The starting design is a 76-residue helical minibinder, modelled against the 16S rRNA (guanine(966)-N(2))-methyltransferase RsmD from Betaproteobacteria. Every structure and binding outcome described here is a computational prediction rather than a measurement.

Target sequence: MKTRTPKSFNATPVKPVAEKRHKGAGEVRIIGGEWRRTKLPVALKPGLRPTPDRVRETLFNWLGQSLLGWRCVDPFAGTGALGFEAASRGAAHVQVCELDPALVAQLSTQVNRLKATNVHVLRTDGVACLRQLSESSVDLIFIDPPFDGALFEPSLLAAGKAVKADGYVYLEAPLAWTDEQLEPMGLSLYRHLKAGAVHAHLLRRIA

Starting design: DEELIKELFELAKKLFELEEEGNFEEFKKEFDKYIKVFEKVSDKDGEDYKILKEYLYYFYYYYRYKEFLQEQKEEQ

Here is the predicted structure of the unmutated complex.
């Protein structure tokens, strides 16, 4: 049986690229809305890889540029690129969740700096964040979980219950999700883009 | 699936080598191939599938990190 990989494959969960984070911080900019061109700091470490600019541009084109009055949830916020973009474009309420206390502090600093009264930071697990949402209560949910992909199914299942009938779920993943895979979550594919390694999906609730 | 699993382990070995060499242009091509083969695997409950899925996400986040670094250089 040839199922066993060499030790090096199994022992290398996150490559040393993150060990160079001492070189300083990167940045990502808000593209549109009230805070356009504002830069958000990004720590150069494992798991912190913001949505590419062109993908974020495309997503908000699909959504119509303005999210005036929307309730949005970013359960795996990281640097907050998606959540702050939604807030900049007029969302009435954006819940950002993050488990890492340094990232929570960074998010809170940006809320204070931008006087973003429509952005609410909560230190919690992203799946727990989603599961606490009232059924059919959210206009837009961002699903970009970190790590090894174990969080996609539980996140999508929770998002499918929480999103409004006319709302959207954004999914960012290394594999294209099909309607067949999404159906158990109560979701269907509306828009899709492949950009580099990223498959960006805009999903709707099944009617 | 035995042939697909075997091919994926060969591709994973090459991807780890390309990462170590810093050859990101070839890494991107081989990652696309890895994805295409991975999508064909039907037995999603096997131990090998789980290992190869972990490798898939490792390569994915590496790829995204390298692209992010390129974006930072372009912003100069």
């Amino acid at each position: 049986m040839k199922t066993r990989t060499p030790k090096s494959f199994n022992a290398t969960p996150v490559k040393p690229v993150a060990e160079k984070r001492h070189k300083g911080a990167g940045e990502v900019r808000i593209i549109g809305g009230e805070w356009r061109r504002t830069k958000l700091p990004v720590a150069l470490k494992p798991g912190l890889r913001p949505t590419p600019d062109r993908v974020r541009e495309t997503l908000f084109n699909w959504l119509g540029q303005s999210l005036l009055g929307w309730r949005c949830v970013d359960p795996f916020a990281g640097t907050g690129a998606l959540g702050f973009e939604a807030a900049s474009r007029g969302a009435a309420h954006v819940q950002v969740c993050e488990l890492d206390p340094a990232l929570v502090a960074q998010l809170s600093t940006q809320v204070n700096r931008l006087k973003a009264t429509n952005v609410h930071v909560l230190r919690t697990d992203g799946v727990a964040c989603l599961r606490q949402l009232s059924e059919s209560s959210v206009d837009l949910i961002f699903i970009d979980p970190p790590f090894d992909g174990a969080l996609f199914e539980p996140s999508l299942l929770a998002a499918g219950k929480a999103v409004k009938a006319d709302g959207y779920v954004y999914l960012e993943a290394p594999l294209a999700w099909t309607d067949e895979q999404l159906e158990p979550m109560g979701l269907s594919l509306y828009r899709h883009l492949k950009a580099g390694a990223v498959h960006a999906h805009l999903l709707r609730r099944i009617a | 699936d035995e042939e697909l699993i075997k091919e994926l382990f060969e591709l994973a070995k090459k991807l780890f080598e390309l990462e170590e060499e810093g050859n990101f242009e070839e890494f991107k091509k081989e990652f696309d191939k890895y994805i295409k083969v991975f999508e064909k695997v039907s037995d999603k409950d096997g131990e090998d599938y789980k290992i190869l899925k972990e490798y898939l996400y490792y390569f994915y986040y590496y790829y995204r990190y390298k692209e992010f670094l390129q974006e930072q250089k372009e912003e100069q």

Helix 3 makes most of the contacts. Its Y57, Y60, Y61 and Y63 lie against target loops, R64 pairs with target D144 and E172, and F68 rests on target V42, L44 and P50. Helix 2 meets target L175 and A197, while helix 1 touches target F9. Residues belong to the binder unless marked as the target's. Each design is built from and compared with the current lead, initially the starting design.

With L56I+R64W, predicted association with the target deteriorates sharply. I56 loses the leucine's contacts with target P174 and L175. W64 lies against target L44, R49 and P50, but a neutral indole cannot replace the arginine's salt bridges to target D144 and E172. The pose shifts, and either swap could be responsible.

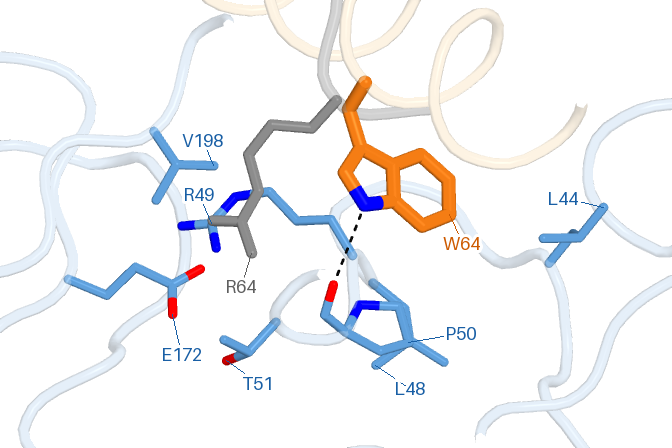
R64W beside target R49, P50 and E172, with the old side chain gray, the new one orange and target residues blue. Dashes in these pictures mark polar contacts in a single prediction; a bond that most other predictions lack is treated as absent in the text.

Checked in silico, F16W+Y61E looks like a downgrade. W16 in helix 1 gains contact with target F9 and V14. However, Y61 rested on target R49, P146 and F147 and made several hydrogen bonds, whereas E61 only bonds to the backbone of target G47. Losing the ring plausibly outweighs the gain in helix 1.

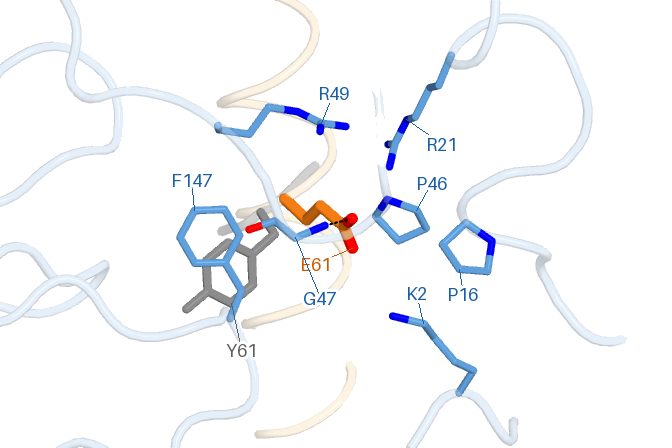
Y61E with target G47, R49 and F147.

The binder bearing S42Q+Y65E is predicted to bind better and becomes the current lead. Loop position 42 has no steady target contact before or after. Position 65 trades packing on target L44 for a salt bridge with target R21. That charge pairing is the likelier source of the gain, although the swaps are not tested separately.

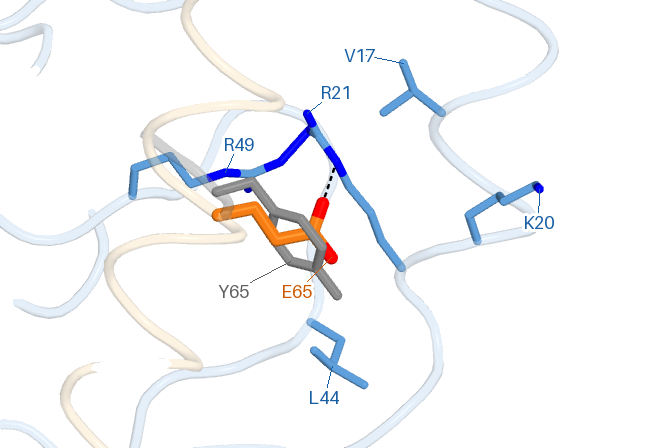
Y65E with target R21, L44 and R49.

Turning to K13M+R64S, the pair greatly hurts predicted binding, and no reliable pose emerges. K13 only grazed target F9, whereas R64 paired with target E172 and bonded to the backbone of target R49 and P50. Serine has neither the reach nor the charge for that role, making it the stronger suspect.

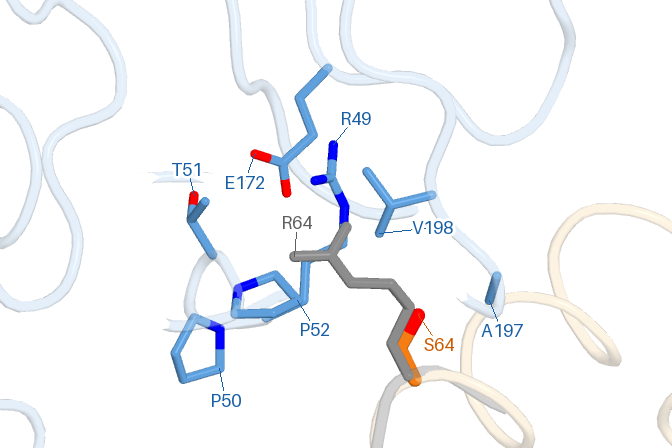
R64S with target R49, P50 and E172.

With Y55D+Y60M, the modelled association weakens severely, leaving the binder's placement uncertain. Y55 barely reached target P13, but Y60 nestled against target A173, P174, A197 and V198. Flexible methionine may fill this nonpolar patch poorly, and aspartate, a weak helix former, could also unsettle helix 3.

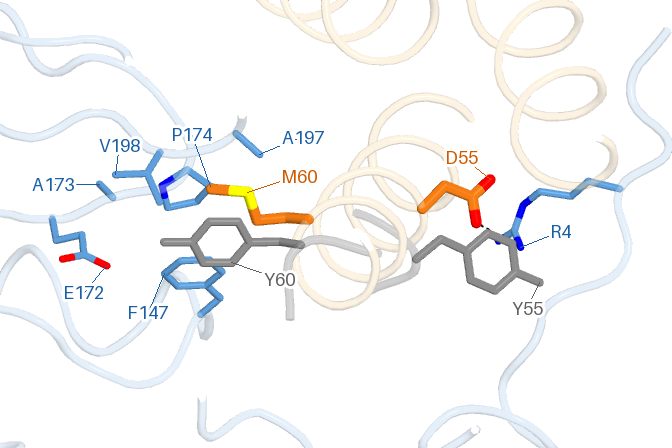
Y55D and Y60M with target A173, P174, A197 and V198.

In silico, Y60N+Q72G appears to be a major downgrade, again without a dependable pose. Asparagine is small and polar for the patch that Y60 covered. Glycine removes the side chain that met target G26 and bonded to the backbone of target E27, and may loosen the helix end.

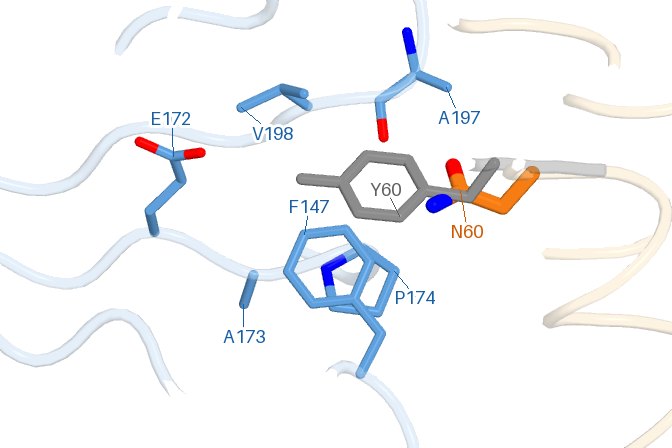
Y60N with target A173, P174, A197 and V198.

The design carrying Y60N+R64Q is expected to bind far worse than the current lead, and its position on the target is unresolved. Both the ring on target P174 and V198 and the charge facing target E172 disappear. Glutamine can donate hydrogen bonds but cannot form a salt bridge. Y60N recurs here, though its own cost is not isolated.

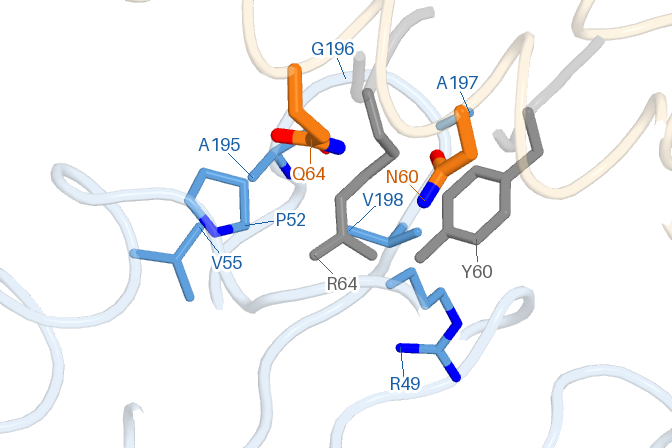
Y60N and R64Q with target R49, A197 and V198.

As for E2F+K13L, predicted binding hardly changes, so the current lead stays. Position 2 makes no steady target contact with either side chain. L13 exchanges a glancing touch on target F9 for packing on target T5 and P6, and the pose shifts. Extra nonpolar contact near the target's N terminus apparently adds little.

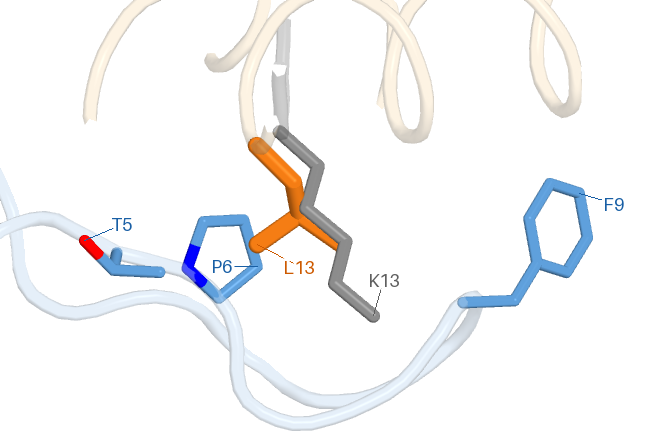
K13L with target T5, P6 and F9.

With E65D+E75K, the computed association seems to hold, and neither swap is kept. The shorter acid at 65 changes its salt-bridge partner from target R21 to target R49. K75 turns a like-charge approach to target D53 into a salt bridge. These contacts would suggest a gain, but exposed ion pairs compete with water and often contribute little.

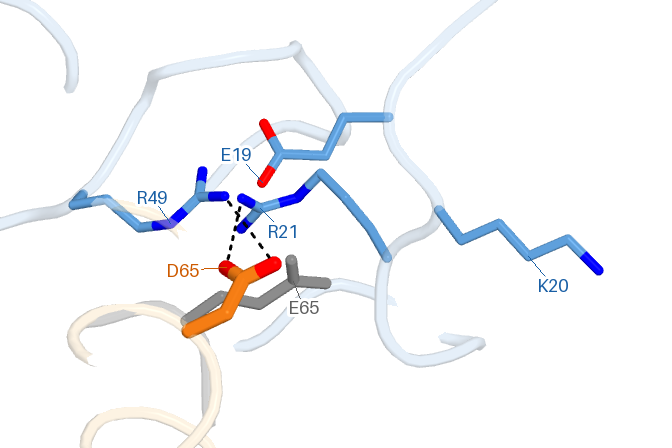
E65D with target R21 and R49.

Checked computationally, R64H+E75R looks like a steep downgrade and yields no trustworthy pose. Histidine is shorter than arginine and mostly neutral, so it is poorly suited to pairing with target E172. Since a positive charge at 75 is tolerated in the previous design, R64H is the more probable cause.

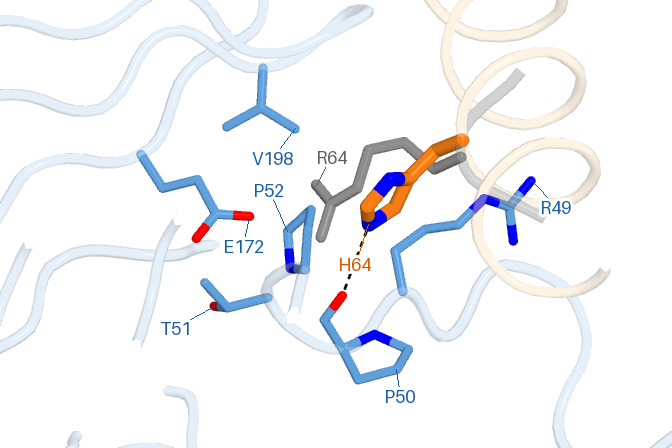
R64H with target R49, P50 and E172.

The binder bearing I35A+F38Y is predicted to hold the target better, and takes over as the current lead. In helix 2, A35 retains only slight contact with target L175, while Y38 lies against it as phenylalanine did. The pose shifts, restoring contacts the starting design had between Y61 and target P146 and between R64 and target D144, but losing others. Reduced bulk may let the binder settle differently, though the contacts offer no clear explanation.

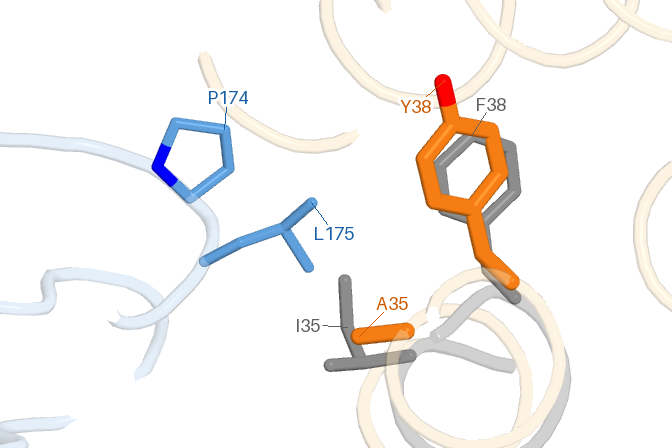
I35A and F38Y with target P174 and L175.

Next, L56E+Y58K substantially harms predicted binding. E56 still touches target L175 but loses target P174, and K58 gives up the tyrosine's contact with target P13. The pose moves, and R64 parts from target D144. Both swaps put charges where uncharged side chains met nonpolar surface, which probably makes burial more costly.

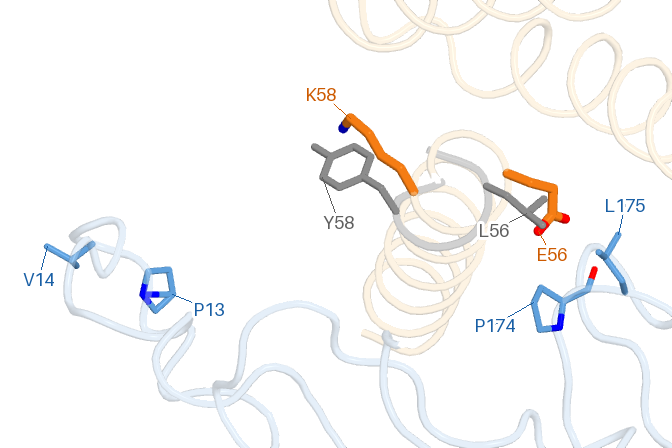
L56E and Y58K with target P13, P174 and L175.

With Y60F+E71M, association is predicted to fall markedly. F60 covers the same target residues as tyrosine but lacks the hydroxyl that, in the current lead, bonds to the backbone of target A173. M71 forfeits a salt bridge with target R54 and only brushes target D53. Either polar loss could matter, and the pose also shifts, so a ring at 60 is no guarantee of fit.

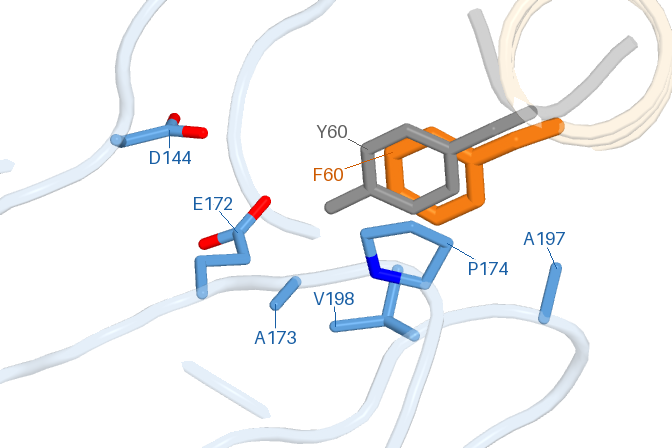
Y60F with target A173, P174, A197 and V198.

In silico, Y58M+Y60E comes out as a large downgrade, with no credible binding pose. M58 replaces the ring that lay on target P13. E60 brings a negative charge to the nonpolar patch around target P174 and V198, close to target E172, which would be expected to disfavor binding.

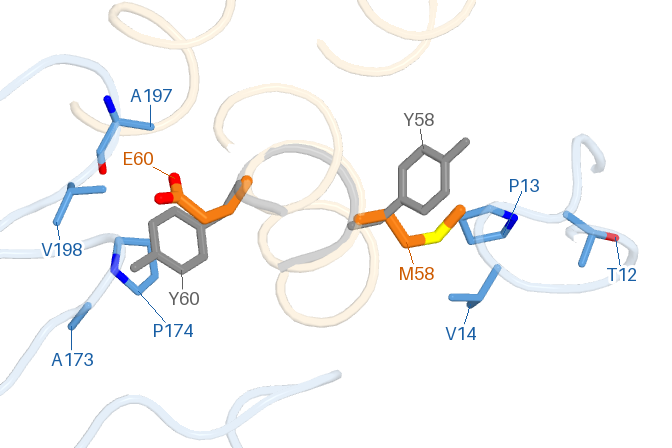
Y58M and Y60E, laid onto the earlier design's pose, with target P13, A173, P174 and V198.

The design bearing L56I+Y63R binds far worse than the current lead in the prediction. I56 keeps target L175 but loses target P174. R63 meets target G196 and A197 as tyrosine did, though neither offers it a countercharge. The pose shifts and R64 loses target D144. Both designs containing L56I fare badly, hinting that β-branching fits poorly here, but each has a second swap.

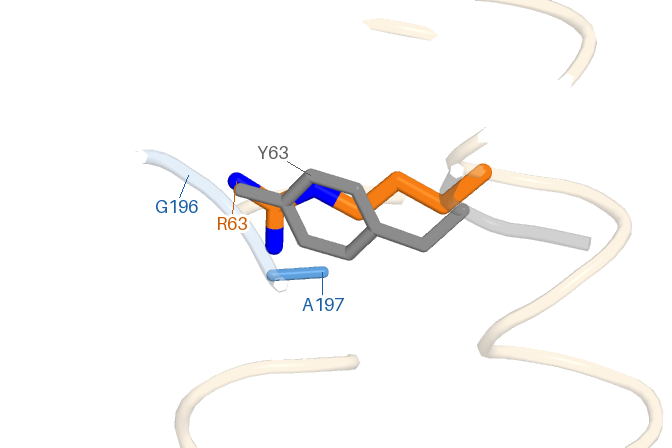
Y63R with target G196 and A197.

Consider F31Y+E39Q, which helps predicted binding and becomes the current lead. Y31 keeps the contact with target A197. Q39 stays on target L175 and adds a hydrogen bond to the backbone of target A176; unlike glutamate, its amide can donate as well as accept. This may underlie the gain, but F31Y and a shifted pose, which brings Y57 onto target F147, could also contribute.

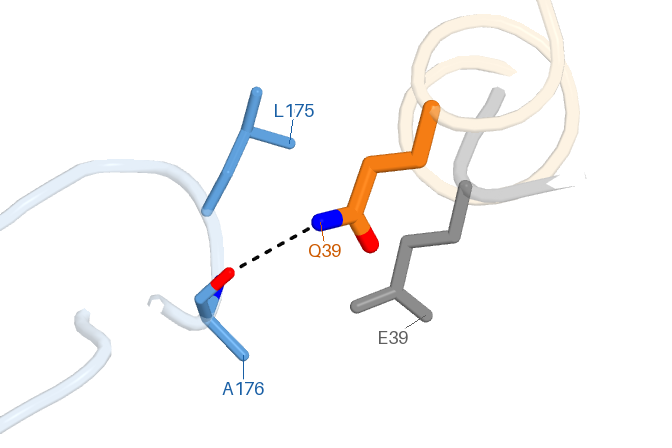
E39Q with target L175 and A176.

With Y31F+Y55P, the modelled association deteriorates. Position 31 returns to phenylalanine and still touches target A197. P55 loses the tyrosine's packing on target V14 and only skims target F9, while E65 comes near the like-charged target E19. Proline tends to disrupt helices and is the likelier cause, although the lost hydroxyl at 31 cannot be excluded.

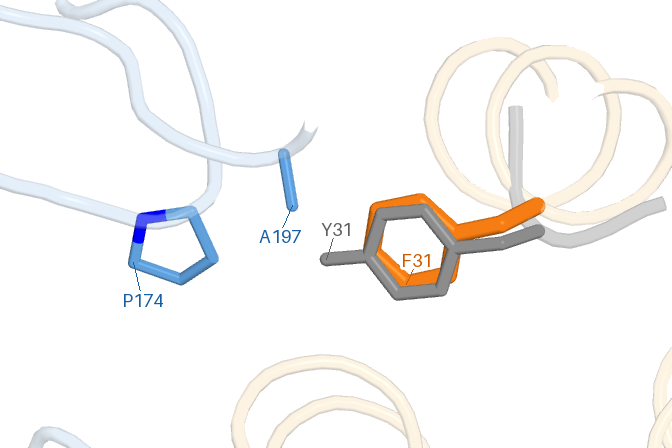
Y31F with target P174 and A197.

Checked in silico, F9M+E75A looks like a wash and is not carried forward. M9 loses the phenylalanine's contacts with target P6 and F9, while A75 removes the like charge near target D53. Either both positions matter little or their effects cancel.

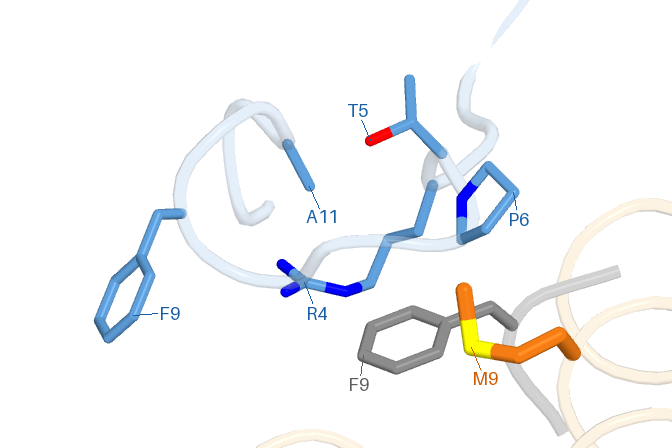
F9M with target P6 and F9.

The best design overall carries F31Y+I35A+F38Y+E39Q+S42Q+Y65E. It is predicted to bind far better than the starting design, with a confidently modelled interface.

Final design: DEELIKELFELAKKLFELEEEGNFEEFKKEYDKYAKVYQKVQDKDGEDYKILKEYLYYFYYYYREKEFLQEQKEEQ

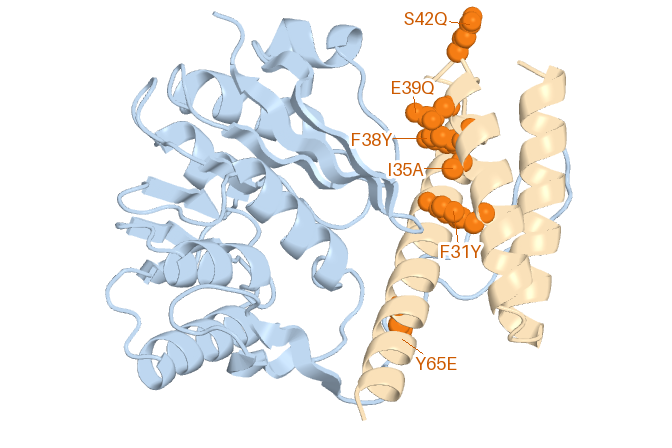
The final complex, with the target pale blue, the binder pale orange and side chains that differ from the start as orange spheres.

The predictions favor preserving the central face of helix 3: tyrosine at 60 against target A173, P174, A197 and V198, and arginine at 64, pairing with target E172 and bonding to the backbone of target R49 and P50. Every design altering either position fares far worse, although always alongside another swap. They also favor leucine at 56 on target L175 and tyrosines at 58, 61 and 63, with Y61 lying on target R49 and F147. Y57, against target F147 and P174, and F68, against target V42, L44 and P50, make broad contacts but are never varied.

Around this core, the favored designs have an acid at 65 within reach of target R21 or R49. In helix 2 they combine tyrosines at 31 and 38, a small residue at 35 and a neutral hydrogen-bonding amide at 39 beside target L175 and A176. The tested swaps at 2, 9 and 75, and leucine at 13, bring no net predicted benefit. The predictions argue against charges on the nonpolar patches, proline within helix 3, and smaller or neutral replacements for R64.